Designing a helical minibinder against an abalone C-type lectin-like protein

A surface that mixes charged and aromatic side chains poses a problem of bookkeeping. Polar groups give up water when they are buried and need partners in return, while rings need something to lie against. This site offered arginines, acidic residues and tyrosines, spread over strands and loops. It belonged to C-type lectin domain family 4 member E-like from Haliotis, and the sequence used may represent one domain of that protein.

Target sequence: MRLENALTKCTGHDAPPTTTTTLAPTTTAALTTTKKPACPVGYKWFQDHCYLFATTKANWLTARENCLTLNADLVSINTWDEDDFLLNEIEQHYTTRRRDSYYIGMVYDEGEYFWMDDTVVDYRNWGQREPNCMDMECKAYISEYLGFKWADARATYDRFYICERDMYKRHVD

Starting binder sequence: MEMSLKDMWELGEHLVTEAFDIDIDKSDELARLLAEFHEALDESEEEARRIFREMERIAKEIQ

Predicted starting complex, target first:
């Protein structure tokens, strides 16, 4: 796997175009004279967030640290639409030729699963018989072997991973 | 000590992925066995462990 592809080479400018009206304003608006932040090079845009699909593998802790270093965190999958977006991107990059899995930002603690960004665990896409790890060391991931539904395991092996960065919310300082 | 069934699942996924770049036919066989392992988790721990041993055998043939 080529190291520079994970962090430096990307489509880059997946931000909404500034020339076509946002459909919310009836004016074309300012449309698009009101610039939204573009995603950094390497990220894919979806619904005011930027997502990085790592092209190198890491264990869960290292994957999370890599995302944090990039001012992101491991992805939280909060809606069907978000999950569908992620699946489509994964299929474009890897799934036709490679069996793989992707760490996500969900962990087990004291009987419950939590997203690392503290969003509510409402939408779920566990594979059949998942979750079934039930240990504080368990981490969640998207598994090709479960049809890209979620599994949990002790996460001792390196996997790909997905970072998510909120471009408009969470001015946390 | 003995690897847990969940540890076997995780290793099994790794074995399929690792084989993919070396011997695609054996990777496909490992993937089929991994699916059988997963089904066996609800029915028989003994059968799941037997299936996993077969996966290990195939993985060693690739090595």

All structures and binding effects described here were predicted by computation, and none was measured in a laboratory.

The 63-residue binder faced the target with helices 1 and 2. Each candidate was made from the best design so far, called the template, and compared with it. Every edit was in the binder. Residues mentioned with numbers up to 42 are the binder's, and those with higher numbers are the target's.

1. E10K was predicted to bind more weakly. In the template, E10 on helix 1 hydrogen-bonded to the target backbone from R154 to Y157 and formed a salt bridge with R159. Lysine cannot accept those hydrogen bonds and shares the arginine's charge, which may explain the loss in this setting. The candidate could not be placed reliably on the target, and E10 stayed.

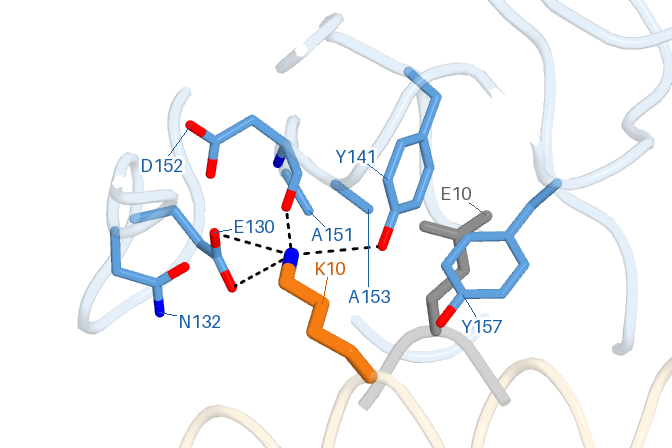
E10K near E130, D152 and Y157, with the old side chain in gray, the new one in orange and target residues in blue. These views use one predicted model apiece and draw its polar contacts as dashes; only those that persist from model to model count as bonds in the text.

2. S27E was disfavored by the calculation. S27, on helix 2, only grazed the target's R99. An acid beside an arginine looks attractive on paper, but no dependable binding geometry emerged, and the contacts did not explain the decline. Serine was retained.

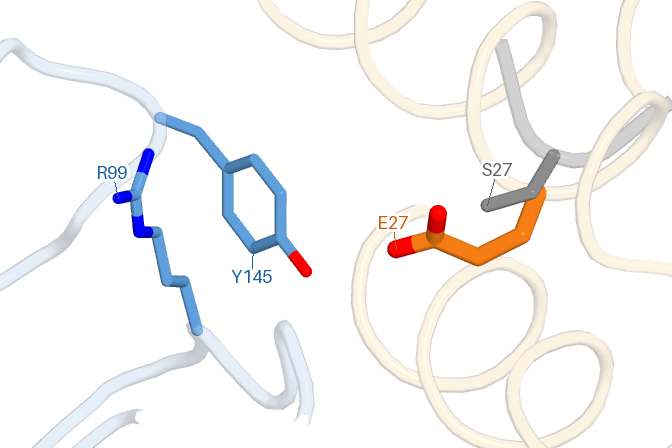
S27E beside the target's R99 and Y145.

3. E10F+V16M+E39Q came out behind in the prediction. Phenylalanine removed the hydrogen-bonding carboxylate at position 10. Methionine lengthened a side chain that had rested against R99 and Y145, and glutamine neutralized one at the fringe of R129. Losing the E10 network was a plausible cause, but the complex was uncertain and the three effects could not be separated. None was kept.

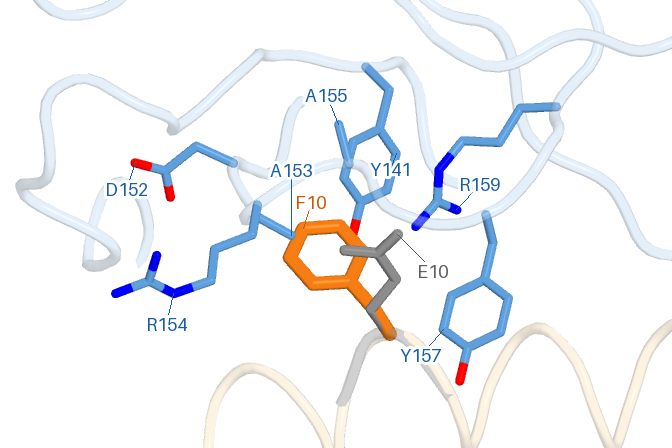
E10F, superposed on the template's pose, near Y141, A153, Y157 and R159.

4. T17A+F20Y was predicted to be tolerated, with little net change. On helix 1, T17 had hydrogen-bonded to Y145 and the backbone of R99, while F20 lay against R97 and R98. The edits removed one hydroxyl and added another, but the candidate's placement was too doubtful to show whether they compensated. The template stood.

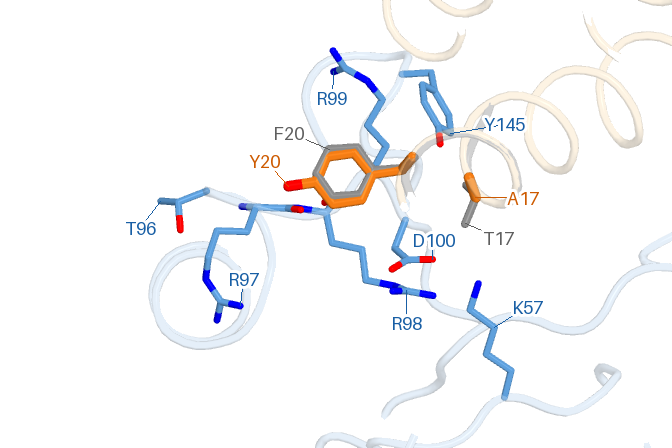
T17A+F20Y, superposed on the template's pose, near R97, R98, R99 and Y145.

5. K6H left the prediction about level. Histidine, near the start of helix 1, preserved the lysine's hydrogen bond to N132 and its contact with C133, and also reached A153. Elsewhere, W9 lost its hydrogen bond to Y141 and E10 let go of T156. Gains and losses may have cancelled, and the edit was not adopted.

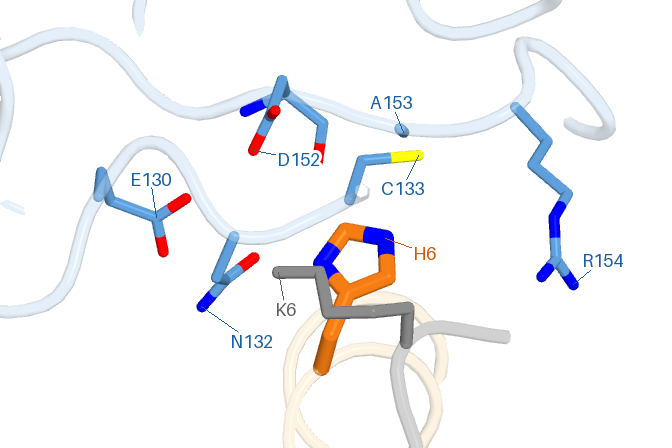
K6H among the target's N132, C133 and A153.

6. With E10M+E13D+L34M, the modelled interface deteriorated. Methionine could not reproduce the polar bonds of E10. Aspartate kept the charge of E13 but shortened a side chain that had reached Y141, S143 and R159, and L34M altered a helix 2 contact with Y145. Any of these could have mattered, and no trustworthy complex was available to distinguish them. The candidate was dropped.

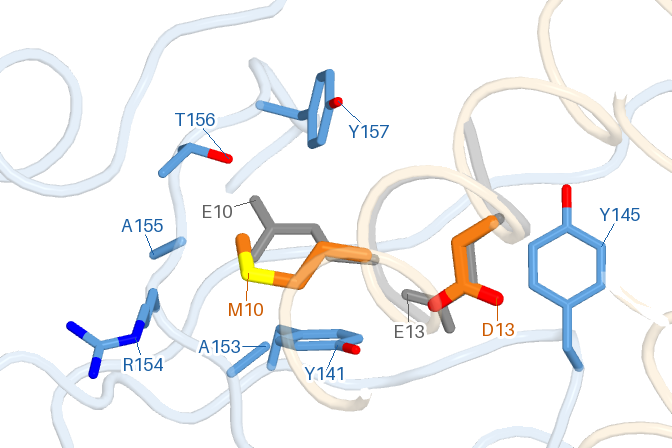
E10M+E13D, superposed on the template's pose, near Y141, Y145, T156 and Y157.

7. D21S+A31T+E39R was predicted to be damaging. D21 had no persistent target partner, A31 touched R99, and E39 lay just within reach of R129. Threonine suits a helix less well than alanine, and a new arginine might have repelled R129. These remained conjectures because the binding geometry was unresolved, and the edits were discarded.

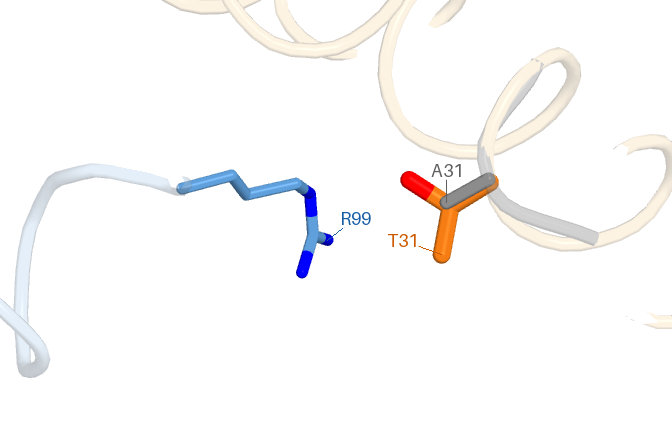
A31T, superposed on the template's pose, beside R99.

8. F20N made no clear difference to predicted binding. The smaller, polar asparagine gave up the ring's contact with R97, stayed against R98 and hydrogen-bonded to the backbone of R99. K6 gained a salt bridge to D152 and T17 met D100, while E10 lost bonds to the backbone of T156 and Y157. An aromatic ring thus seemed dispensable at position 20, but the template was unchanged.

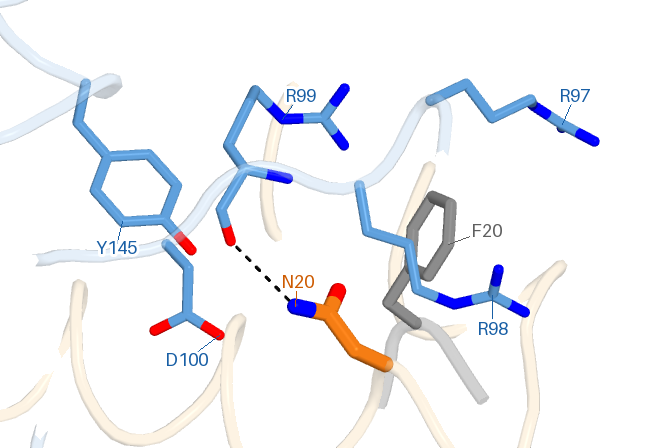
F20N alongside the target's R97, R98 and R99.

9. K6H+F20N came out ahead in the prediction. H6 again engaged N132, C133 and A153, and N20 again bonded to the backbone of R99. Between them, T17 settled against D100 and Y145, although the W9 bond to Y141 and the E10 contacts with T156 disappeared. Each edit had been neutral alone, so the benefit belonged to the pair, perhaps through a better seating of helix 1. This candidate became the template.

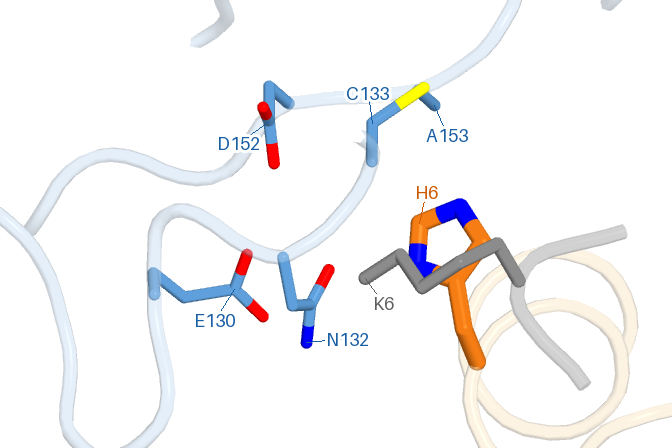
K6H, from the K6H+F20N candidate, near N132, C133 and A153.

10. D21Y+A31L+H38N was predicted to bind more tightly. Neither D21 nor A31 had a lasting partner in this template. Y21 now leaned on R98 and hydrogen-bonded to D100, while L31 supplied nonpolar surface against R99 and Y145. H38 had rested against Q128 and L146, whereas N38 hydrogen-bonded to Q128 and R129, a good use for an amide that can both donate and accept. T17 also recovered its hydrogen bond to Y145. All three edits were carried forward, with their individual shares unknown.

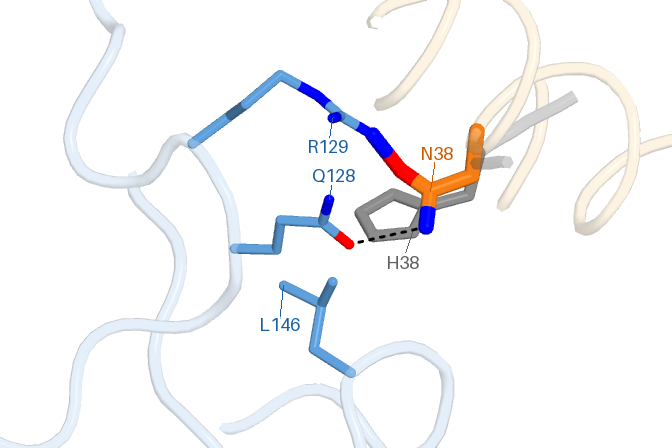
H38N beside the target's Q128, R129 and L146.

11. H14Y+D28G was strongly disfavored by the calculation. H14 had lain against Y157, and D28 on helix 2 had formed salt bridges with R97 and R99. Glycine removes that charge and tends to loosen a helix, while tyrosine demands more room than histidine. Either could have contributed, since the candidate gave no credible bound structure to inspect. Both edits were rejected.

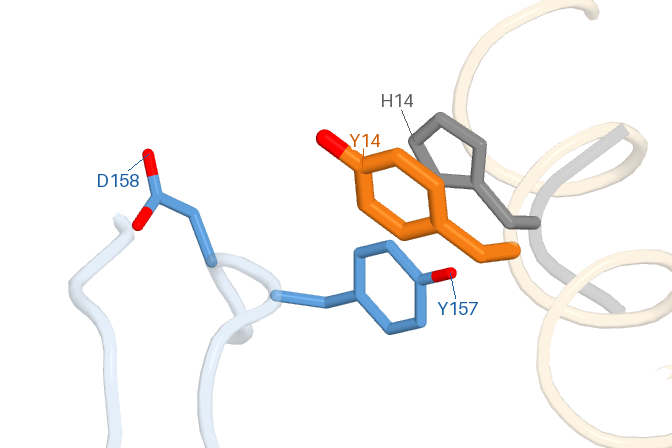
H14Y near the target's Y157 and D158.

12. E10F, this time alone, was predicted to bind far more weakly. By now E10 had no steady bonds to the target backbone, but it still touched A153 and Y157 and paired with R159. The candidate's position on the target was uncertain. A large nonpolar ring probably suited this charged neighborhood poorly, and it was not kept.

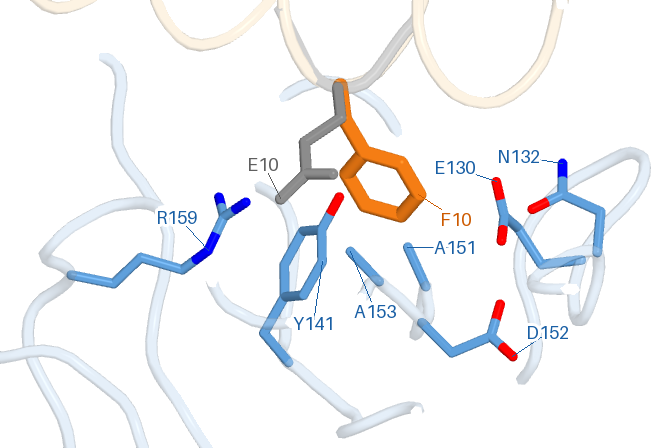
E10F, superposed on the template's pose, near E130, D152, A153 and R159.

13. Y21D was predicted to be roughly neutral. Restoring aspartate removed the tyrosine's contacts with R98 and D100, and I24 parted from R97, while N20 gained a hydrogen bond to R98. The tyrosine therefore appeared to add little, suggesting that the gain in candidate 10 came mainly from A31L, H38N or both. Y21 remained in the template.

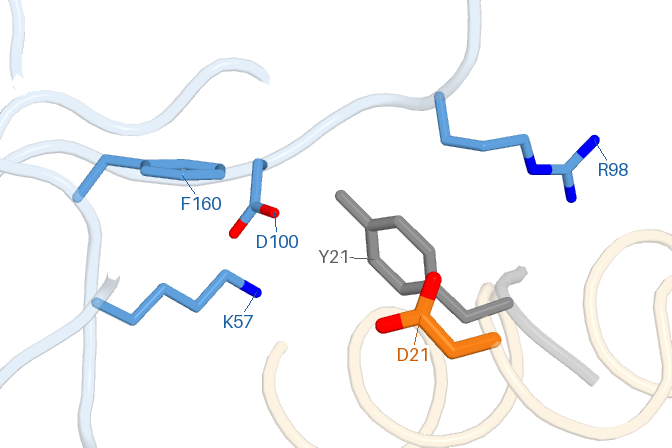
Y21D near the target's K57, R98 and D100.

14. E10K, tested on the current template, was predicted to be advantageous. Where glutamate had paired with R159, lysine found different partners. It formed salt bridges with E130 and D152, hydrogen-bonded to N132 and the backbone of D152, and stayed against A153. H6 exchanged its contacts with C133 and A153 for one with R129. The same edit had been disfavored in candidate 1, when E10 still held its backbone network and position 6 was a lysine. With that network gone and no lysine at 6, the reversal probably cost less and could exploit the acidic pair. K10 entered the template.

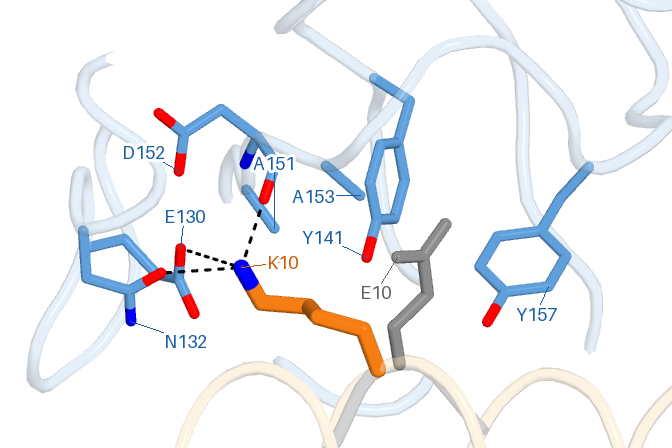
E10K among the target's E130, N132, D152 and A153.

15. With E13V+N20I+L31E, the modelled interface deteriorated sharply. Valine could not make the bonds of E13 to Y141, S143 and R159, and isoleucine lacked the amide with which N20 could bond to the R99 backbone. Glutamate put a charge where L31 had covered Y145. Each edit plausibly mismatched its surroundings, but no reliable complex was obtained and the blame could not be divided. The template was retained.

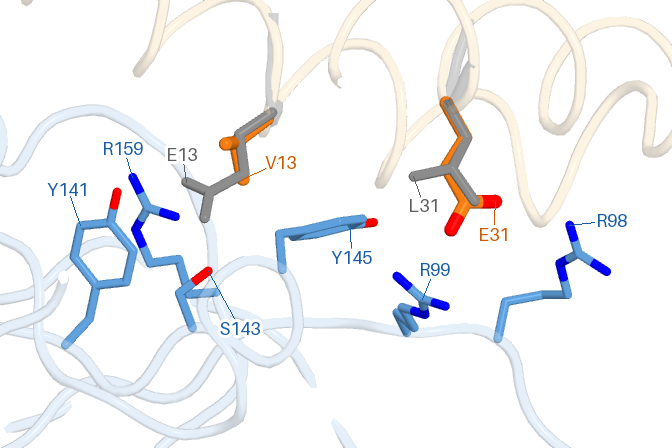
E13V+L31E, superposed on the template's pose, near R99, Y141, S143 and Y145.

16. D7A+L34N came out far behind in the prediction. D7 no longer had a steady target partner, and L34 only brushed Y145, so the contacts did not account for so large a loss. Asparagine may have disturbed helix 2 or its fit within the binder, but the bound arrangement was unresolved and neither edit was tested alone. Both were set aside.

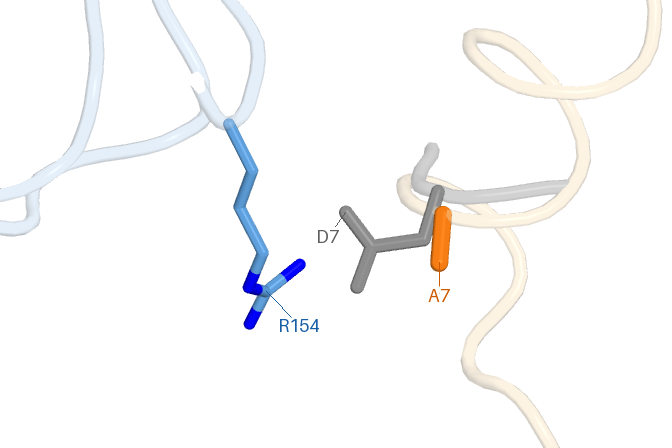
D7A, superposed on the template's pose, near R154.

17. L11W was predicted to bind more weakly. Leucine on helix 1 had rested against Y157, and tryptophan did the same without finding another partner. The extra bulk may have been awkward to accommodate, although the contacts showed no clear cause. L11 stayed.

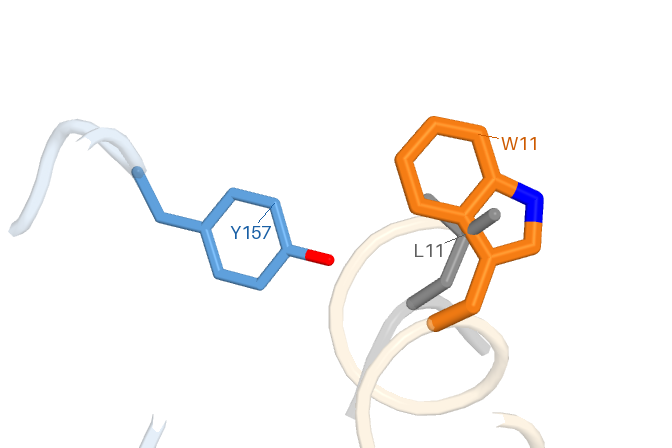
L11W against the target's Y157.

18. L41F was favored by the calculation. Both side chains lay against R129 from helix 2, but an aromatic face can interact with an arginine's flat, positively charged group in a way that leucine cannot. This was a plausible source of the gain, which came even though E13 lost its salt bridge to R159 and some of its contact with Y141. The edit was kept.

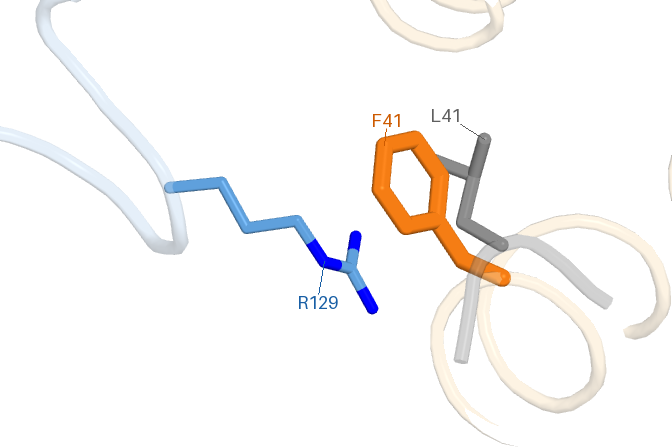
L41F against the target's R129.

Candidate 18 was the best design overall. It carried K6H+E10K+F20N+D21Y+A31L+H38N+L41F, had a confidently modelled interface, and was predicted to bind far more tightly than the starting design.

Final binder sequence: MEMSLHDMWKLGEHLVTEANYIDIDKSDELLRLLAEFNEAFDESEEEARRIFREMERIAKEIQ

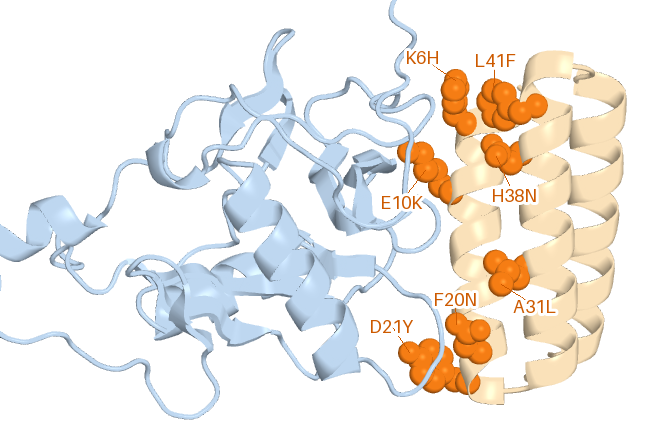
The final complex, with the target in pale blue, the binder in pale orange and side chains that differ from the start as orange spheres.

The predictions favored a binder that covered the target's Y145 with nonpolar side chains and placed matched polar groups around it. W9, V16, L31 and L34 provided the cover, T17 hydrogen-bonded to Y145, and E13 bonded to Y141 and S143. At position 10, lysine was preferred for E130 and D152, but only in the later template, where the glutamate's backbone bonds had already gone. Histidine at 6 and asparagine at 20 were favored as a pair, engaging N132 and the R98–R99 loop.

The target's arginines were met by acids, amides and a ring. D28 paired with R98, while R129 received a salt bridge from D42, hydrogen bonds from N38 and contact from F41. Position 21 accepted either tyrosine or aspartate.

The calculations argued against phenylalanine at 10, tryptophan at 11 and, on the starting template, glutamate at 27. They also disfavored candidates that shortened E13, removed the side chain of D28, or made L31 or L34 polar, although those edits were only tested in combination with others.